The target is the ribonuclease VapC.

Target sequence: MSDVSYLIDTSAVVRLLNSDAYDERWQQVLANGLVALCDLTELELLYSARSGKDRDAKQERLRRLFAWALMPDGIYQRAREVQQLLTDNGEHRSAGPVDLLVAATAELSGLTLLHHDRDVDTVARRTGQSTVWLAEPEPEPEPEPESPESPES

Starting minibinder sequence: NLGGVTPEEAEEIIEGVRRRARELEEAIENDDLGPQLEEQLRELLQFLRSKAEILADAKAEGDPELFVRNMLAAAHAAKIFDRLMAKVEERRRQ

The predicted pose of the binder on its target:
């Protein structure tokens, strides 16, 4: 049964709307209604609006393109737990408060976090949640916590 | 038709979304939900009203991609609806 499978974050929305350099499959995934946006990400995206009219237009475009993920119970508690896990591993700078809440929203809703930000991989190593890149990054950014000698820098 | 959805099926889908919205309105008005659950119902209600409008627009415009995308988004919201209404039912028993 087709159902929403992805929560898109700001990094991926920005790339999706401002570039066509991403995997063509995402056009079909979007057309099939499989991608949700949460309120925190909508607020973040609408921050750049120039007027109330511009904000309404931007909001309408987002709502026509995406499903919505509501914030589940427990996201603040989970975000705190994840921040502790990251901090215990020296990785806390990989996720600000909004990023933690968006990741918790995806995790607790059972959605794969669709992103274009290497720091999301760092969060997912601690939570075990499913993530996917909107477009594959250049090869060398993937191994974060034990950077081998920058391969081929 | 709208991506293999007949006009009659499209209207049934739109009415299903509107029916869930009415159930949320009734729960908000008639039950003591507490502020957190009430806010979650209000958020879902706003979402379902928006989707019903978008689906009706897509049907009227004959835009199958818009219709199918938003039909599937609304179907996902039905899972959220079931979870939230289960909480409402639990409070009704207390």
């Amino acid at each position: 049964m087709s159902d929403v499978s992805y929560l898109i974050d700001t990094s991926a929305v920005v790339r999706l709307l401002n570039s066509d350099a991403y995997d063509e499959r995402w056009q079909q995934v979007l057309a099939n209604g499989l991608v949700a946006l949460c309120d925190l990400t909508e607020l973040e995206l609408l921050y750049s609006a120039r007027s109330g009219k511009d904000r309404d237009a931007k909001q309408e475009r987002l709502r026509r393109l995406f499903a919505w993920a509501l914030m589940p119970d427990g996201i603040y508690q989970r975000a705190r737990e994840v921040q502790q896990l990251l901090t215990d591993n020296g990785e806390h700078r990989s996720a600000g408060p909004v990023d933690l809440l968006v990741a918790a929203t995806a995790e607790l809703s059972g959605l794969t976090l669709l992103h274009h930000d290497r720091d999301v991989d760092t969060v997912a190593r601690r939570t075990g949640q499913s993530t996917v890149w909107l477009a594959e990054p250049e090869p060398e950014p993937e191994p974060e916590p034990e950077s081998p000698e920058s391969p081929e820098s | 038709n709208l991506g293999g959805v007949t006009p009659e099926e499209a209207e049934e889908i739109i009415e299903g979304v509107r029916r869930r919205a009415r159930e949320l309105e009734e729960a908000i008005e008639n039950d003591d939900l507490g502020p957190q659950l009430e806010e979650q119902l209000r958020e879902l209600l706003q979402f379902l009203r928006s989707k019903a409008e978008i689906l009706a627009d897509a049907k009227a415009e004959g835009d199958p991609e818009l219709f199918v995308r938003n039909m599937l988004a609304a179907a996902h919201a039905a899972k959220i609806f079931d979870r939230l209404m289960a909480k409402v039912e639990e409070r009704r028993r207390q």

All structures and outcomes described here come from computation, and none has been measured in the laboratory.

Carrying His76 to Trp in helix 3, the binder is predicted to be weaker than the incumbent, the best design so far, which here is the starting sequence. Tryptophan puts a larger, more hydrophobic ring in place of a polar one. Neither version can be placed reliably on the target, so no contact explains the result, and the mutation is dropped.

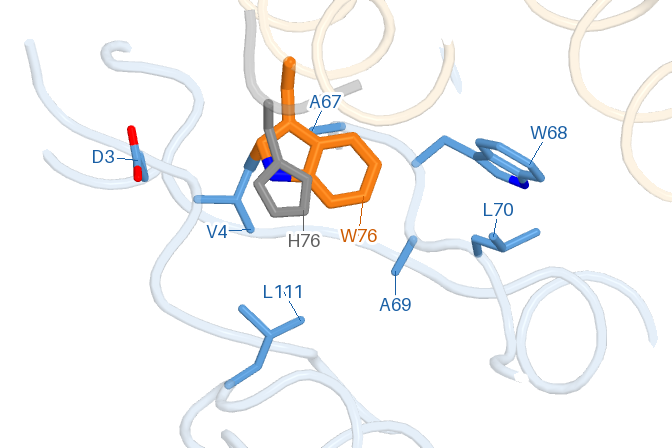
Binder His76 to Trp, with the old side chain in gray, the new one in orange and target residues, including Asp3, Val4 and Trp68, in blue. In every panel, a dashed line is a polar contact in that particular model; some don't hold up in repeat predictions, and the text doesn't count them.

Leu66 to Ala, also in binder helix 3, gives a candidate predicted to bind more loosely than the incumbent. Alanine suits a helix but gives up most of leucine's hydrophobic surface. With the docking uncertain before and after, the role of that surface is unclear. Leu66 stays.

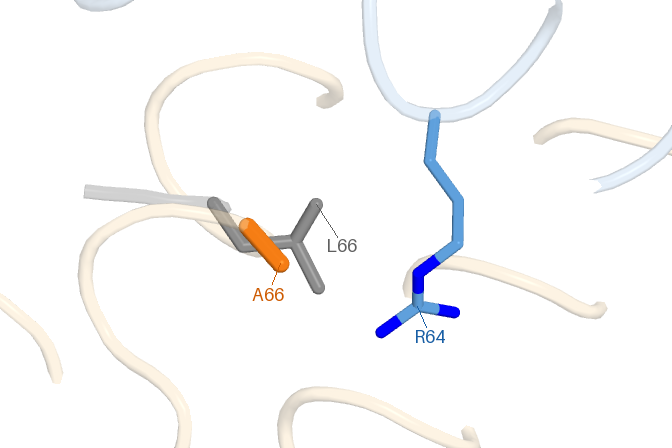
Binder Leu66 to Ala, beside target Arg64.

Following Lys87 to Asn, late in binder helix 3, predicted affinity decreases relative to the incumbent. The mutation removes a positive charge and introduces a residue less comfortable in helices. Either could matter, but there is no dependable model of the complex to decide between them. Lysine is retained.

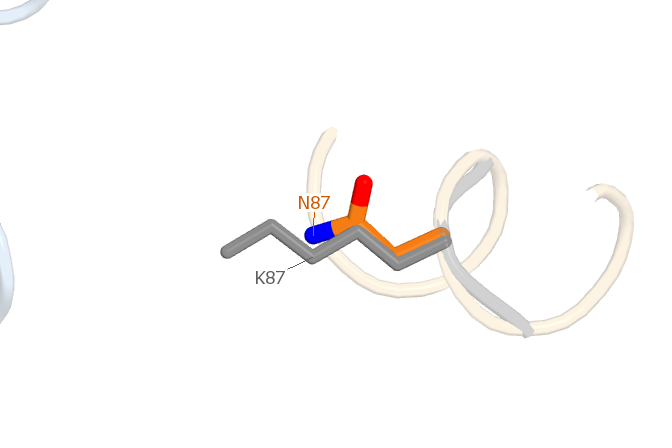
Binder Lys87 to Asn, with the old binder overlaid on the new pose and no target residue near enough to draw.

Upon mutation of Glu43 to Lys in binder helix 2, the complex is predicted to form less readily. This reverses the charge while keeping a long, flexible side chain. The binder still finds no well-defined position on the target, leaving the cause open, and the candidate is set aside.

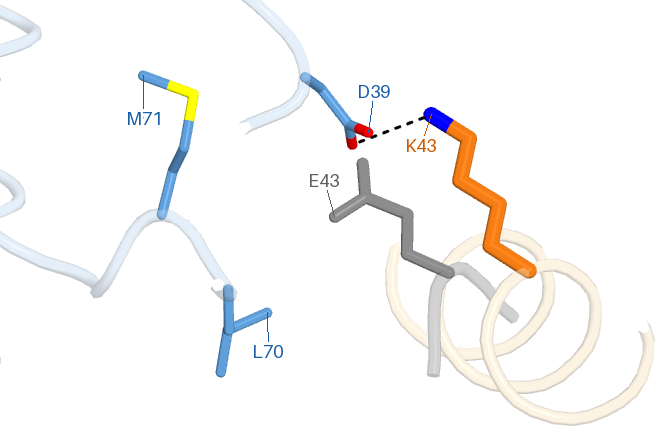
Binder Glu43 to Lys, with target Asp39, Leu70 and Met71.

Judged against the incumbent, the candidate with Asp57 to Glu in binder helix 2 has a looser predicted hold. The negative charge remains but reaches one methylene farther from the backbone. Its partners cannot be identified with confidence in either model, and Asp57 is kept.

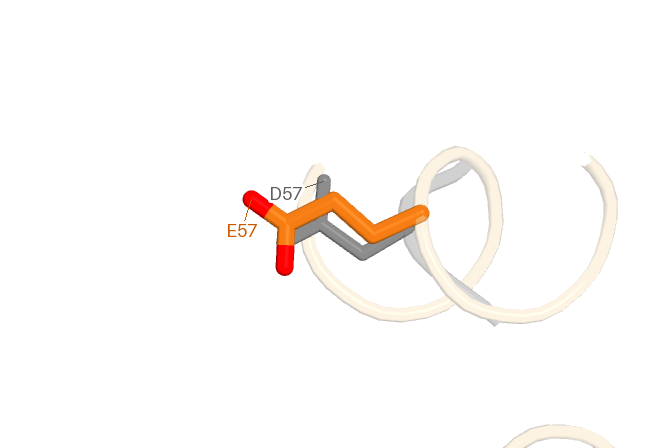
Binder Asp57 to Glu, with the old binder superimposed on the new pose and no target residue within drawing range.

With Arg69 to Lys in binder helix 3, binding is expected to decrease. Lysine preserves the positive charge but lacks arginine's flat guanidinium group, a versatile hydrogen-bond donor. The arrangement of the two proteins is too uncertain to tie the decline to that difference. The incumbent stands.

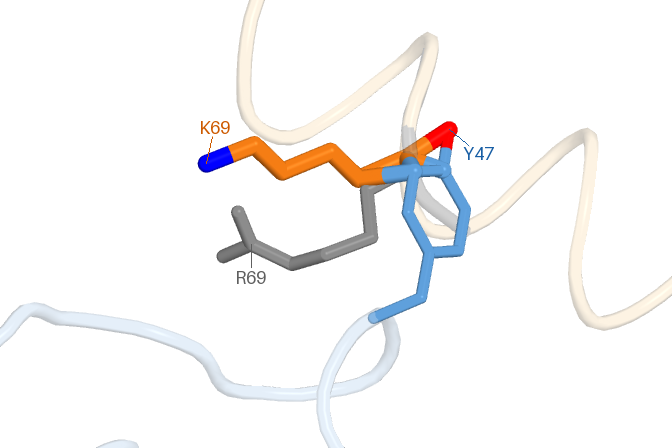
Binder Arg69 to Lys near target Tyr47, with the old binder overlaid on the new pose.

Carrying Ile54 to Val in helix 2, the binder is modelled as weaker than the incumbent. Valine keeps the branched shape with one carbon fewer, which could loosen packing within the binder or against the target. Neither complex is modelled firmly enough to say, and isoleucine remains.

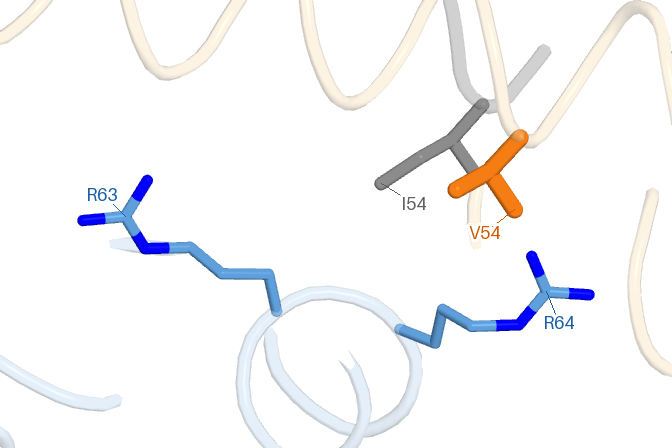
Binder Ile54 to Val, with target Arg63 and Arg64.

Leu66 to Phe in binder helix 3 yields a candidate that is expected to be a looser binder. Both a smaller and a larger replacement have now fared worse, suggesting that leucine's size or shape suits this position. No trustworthy contacts are available to support that inference. The starting sequence is still the incumbent.

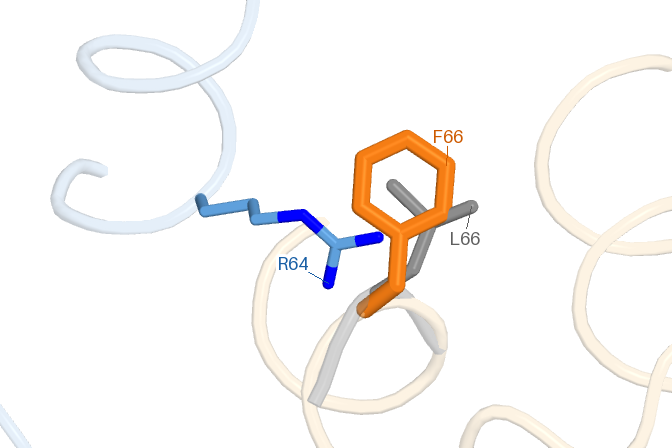
Binder Leu66 to Phe near target Arg64, with the old binder superimposed on the new pose.

Following Glu43 to Ser in binder helix 2, predicted affinity increases greatly. Where the incumbent has no settled placement, this candidate docks in a well-defined way. Binder Ser43 hydrogen-bonds to target Asp39 and Trp68 and rests against the tryptophan.

In this arrangement, a glutamate would bring its negative charge close to target Asp39. Yet repulsion alone is an incomplete explanation, because lysine has the opposite charge and fares worse than glutamate. A more plausible reading is that the site needs a short polar side chain, able to hydrogen-bond while letting the helix approach closely. Ser43 is carried forward in the new incumbent.

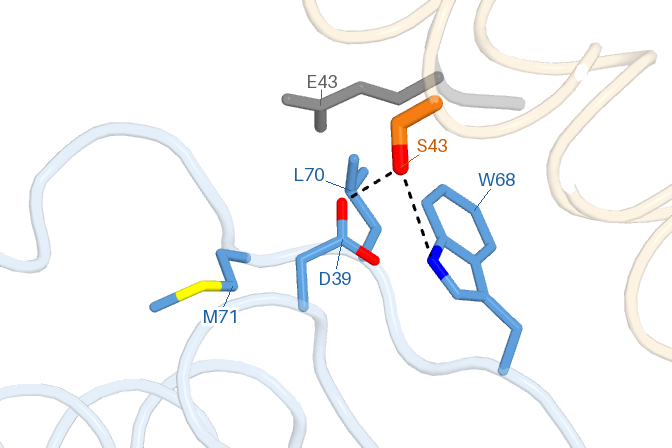
Binder Glu43 to Ser, with target Asp39, Trp68, Leu70 and Met71.

Upon mutation of Gln46 to Asp, one turn farther along binder helix 2, the complex is predicted to form more readily. The glutamine lies against target Arg63 and hydrogen-bonds to it. Aspartate instead makes a salt bridge with that arginine, together with a backbone hydrogen bond, and binder Ser50 gains a hydrogen bond to Arg63 as well. The negative charge probably both attracts the arginine and holds it where the serine can reach. Asp46 joins Ser43 in the incumbent.

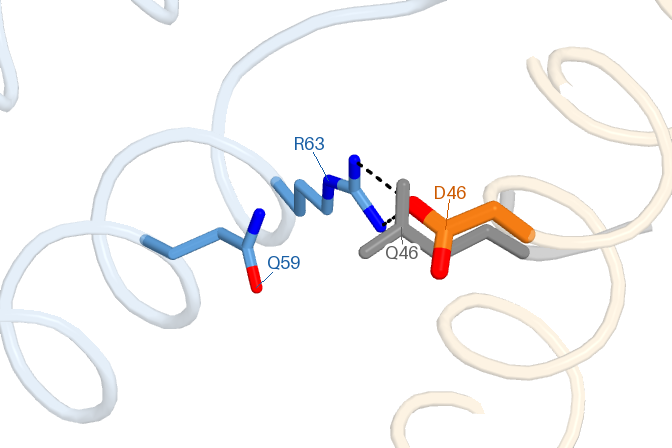
Binder Gln46 to Asp, with target Gln59 and Arg63.

Judged against the incumbent, the candidate with Ala73 to His in binder helix 3 has a firmer predicted hold. Alanine touches only target Ala67. Histidine extends across target loop residues Gly33, Phe66 and Ala67 and hydrogen-bonds to the backbone of Phe66 and Ala67, although binder Asn70 stops packing against target Arg64. Loops often leave backbone groups free to pair, so a ring that both fills space and forms hydrogen bonds seems well matched here. His73 is kept along with Ser43 and Asp46.

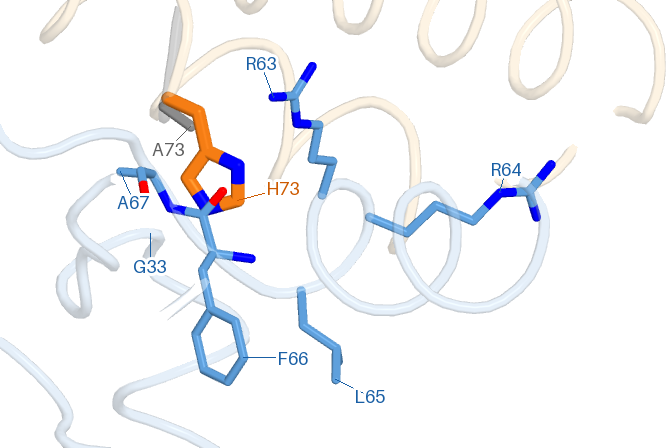
Binder Ala73 to His, with target Gly33 and the stretch from Arg63 to Ala67.

With Phe47 to Tyr in binder helix 2, binding is expected to stay about level with the incumbent. Either ring sits against target Ala67 and Trp68. Tyrosine also touches target Arg63 and hydrogen-bonds to the backbone of Phe66 and Trp68, while binder Asn70 and His73 gain packing against target Arg64 and Leu65, respectively. However, binder Lys51 loses its hydrogen bond to the Phe66 backbone. The new hydroxyl may partly replace an existing interaction, leaving little net benefit. Phe47 stays.

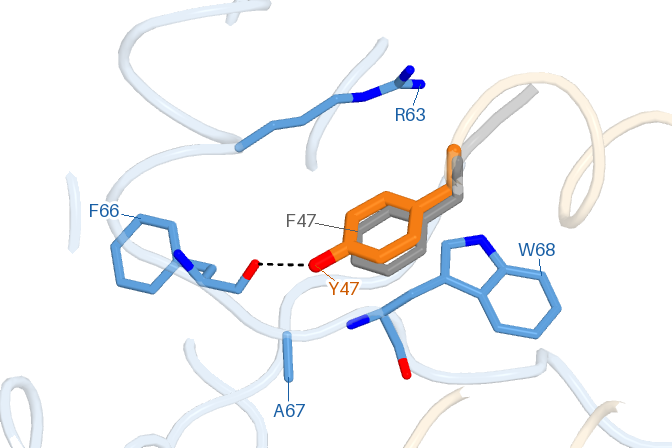
Binder Phe47 to Tyr, with target Arg63, Phe66, Ala67 and Trp68.

Carrying Arg69 to Glu in helix 3, the binder is predicted to be about as strong as the incumbent. Arginine lies across target Leu30, Ala31 and Leu65 and hydrogen-bonds to the Arg64 backbone, whereas glutamate keeps only the contact with Ala31. Also lost are the hydrogen bonds from binder Lys51 and His73 to the target backbone at Phe66 and Ala67, respectively, and the salt bridge from binder Asp57 to target Arg64.

New packing of binder Asn70 against target Arg64 and of binder His73 against target Leu65 may compensate, but the contacts do not readily explain so even a result. The mutation is not adopted.

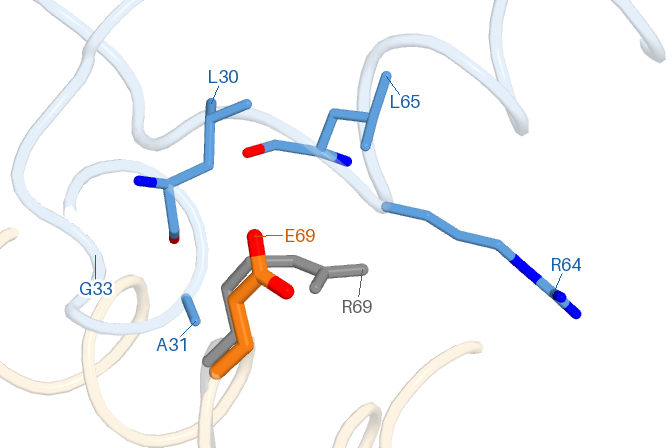
Binder Arg69 to Glu, with target Leu30, Ala31, Gly33, Arg64 and Leu65.

Asn70 to Ala in binder helix 3 leaves computed binding roughly on par with the incumbent. Asparagine hydrogen-bonds to the backbone of target Arg64, while alanine has no consistent partner on the target. Binder Lys51 also loses its bond to the target's Phe66 backbone, and binder Arg69 no longer rests on target Leu65. Alanine's preference for helices, or the lower cost of removing water from it, could offset these losses. With no clear gain, Asn70 is retained.

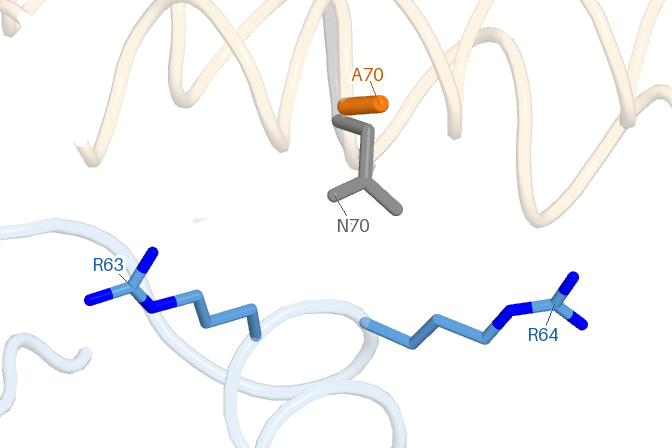
Binder Asn70 to Ala, with target Arg63 and Arg64.

Following Ser50 to Phe in binder helix 2, predicted affinity is roughly maintained. The serine's hydrogen bond to target Arg63 gives way to a ring lying along Gln59, Glu60 and Arg63 of the target helix, and binder Asp46 loses its backbone hydrogen bond to Arg63. Broader packing on this polar surface appears to be worth about as much as the bonds it displaces. The incumbent keeps Ser50.

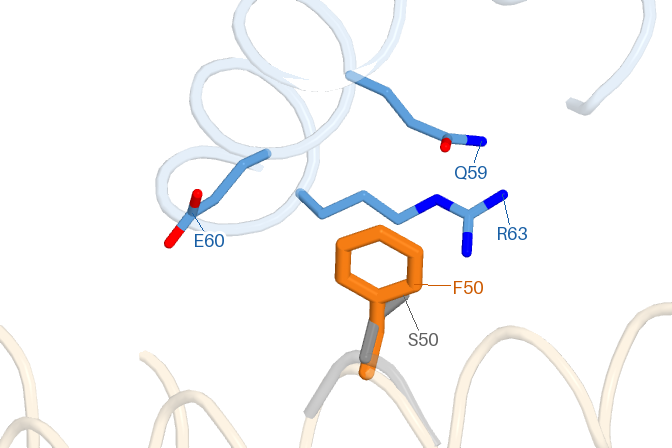
Binder Ser50 to Phe, with target Gln59, Glu60 and Arg63.

Upon mutation of His73 to Phe in binder helix 3, the complex is predicted to form less readily. Phenylalanine covers target Gly33, Phe66 and Ala67, as histidine does, and also reaches Leu65, but its ring cannot make histidine's hydrogen bonds to the backbone. Across on helix 2, binder Ser50, Lys51 and Asp57 lose their respective polar links to target Arg63, the Phe66 backbone and Arg64. Since histidine outperforms both alanine and phenylalanine, its advantage probably depends on the ring nitrogens and cannot be put down to bulk alone. His73 remains.

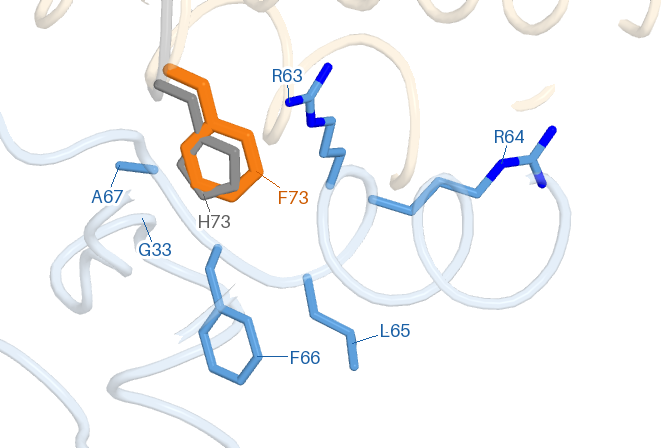
Binder His73 to Phe, with target residues including Gly33, Leu65, Phe66 and Ala67.

Judged against the incumbent, the candidate with Asp57 to Tyr in binder helix 2 has a predicted hold that is neither clearly firmer nor looser. Aspartate has mixed surroundings, forming a salt bridge with target Arg64 while sitting near the like charge of target Glu60. Neutral tyrosine simply leans on Arg64. Giving up the attraction, relieving the repulsion and adding packing may approximately cancel. Asp57 is kept.

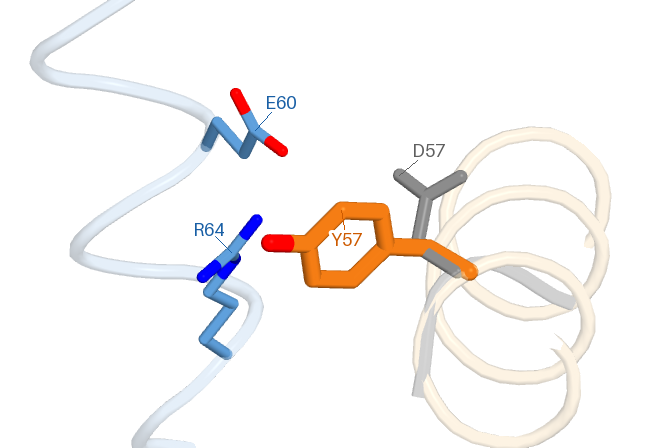
Binder Asp57 to Tyr, with target Glu60 and Arg64.

With Leu44 to Val in binder helix 2, binding is expected to stay about level. Leucine touches target Trp68, whereas valine meets target Leu70, as binder Leu84 now does too. Binder Ser43 and Ile80 cease to pack against Trp68. The hydrophobic contact seems to shift along the target loop without improving overall, so the mutation is left out.

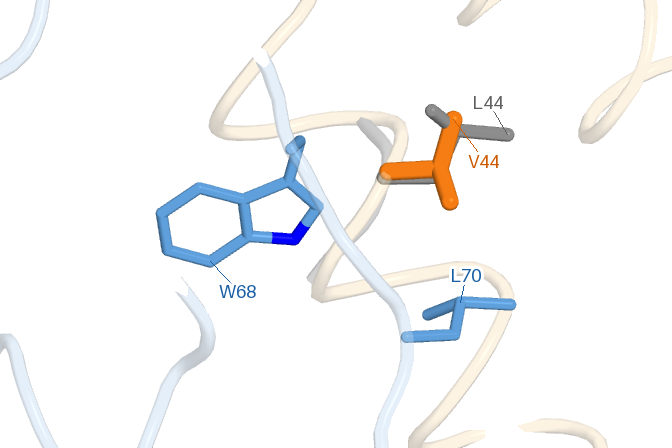
Binder Leu44 to Val, with target Trp68 and Leu70.

The best design overall combines Glu43 to Ser, Gln46 to Asp and Ala73 to His. It is predicted to bind far better than the starting sequence, with a confidently modelled interface.

Final sequence: NLGGVTPEEAEEIIEGVRRRARELEEAIENDDLGPQLEEQLRSLLDFLRSKAEILADAKAEGDPELFVRNMLHAAHAAKIFDRLMAKVEERRRQ

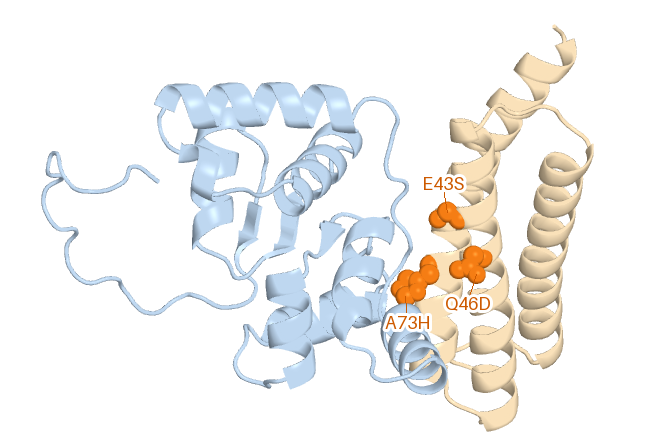
The whole final complex, with the target in pale blue, the binder in pale orange and the mutated side chains Ser43, Asp46 and His73 as orange spheres.

The predictions favor a binder whose helices 2 and 3 cover the target's helical Arg63 and Arg64 and the following loop, from Phe66 to Leu70. The clearest preferences are a small hydrogen-bonding side chain at binder position 43, facing target Asp39 and Trp68, a negative charge at position 46 for target Arg63, and a polar ring at position 73 to pair with the loop backbone. Around these, binder Leu44, Phe47 and Ile80 supply hydrophobic surface for target Trp68, and binder Ile54 and Leu66 lie against target Arg64. Binder Lys79 and Lys87 form salt bridges with target Asp3 and Asp73, respectively.

Binder positions 44, 47, 50, 57, 69 and 70 each tolerate the replacement tried, without a clear gain. The mutations at positions 54, 66, 76 and 87, like Asp57 to Glu and Arg69 to Lys, fare worse, but only the uncertainly docked starting design carries those tests, so they are weak guides to the final interface. Above all, the predictions argue against a long charged side chain of either sign at position 43, and against trading the hydrogen bonds of His73 for purely hydrophobic bulk.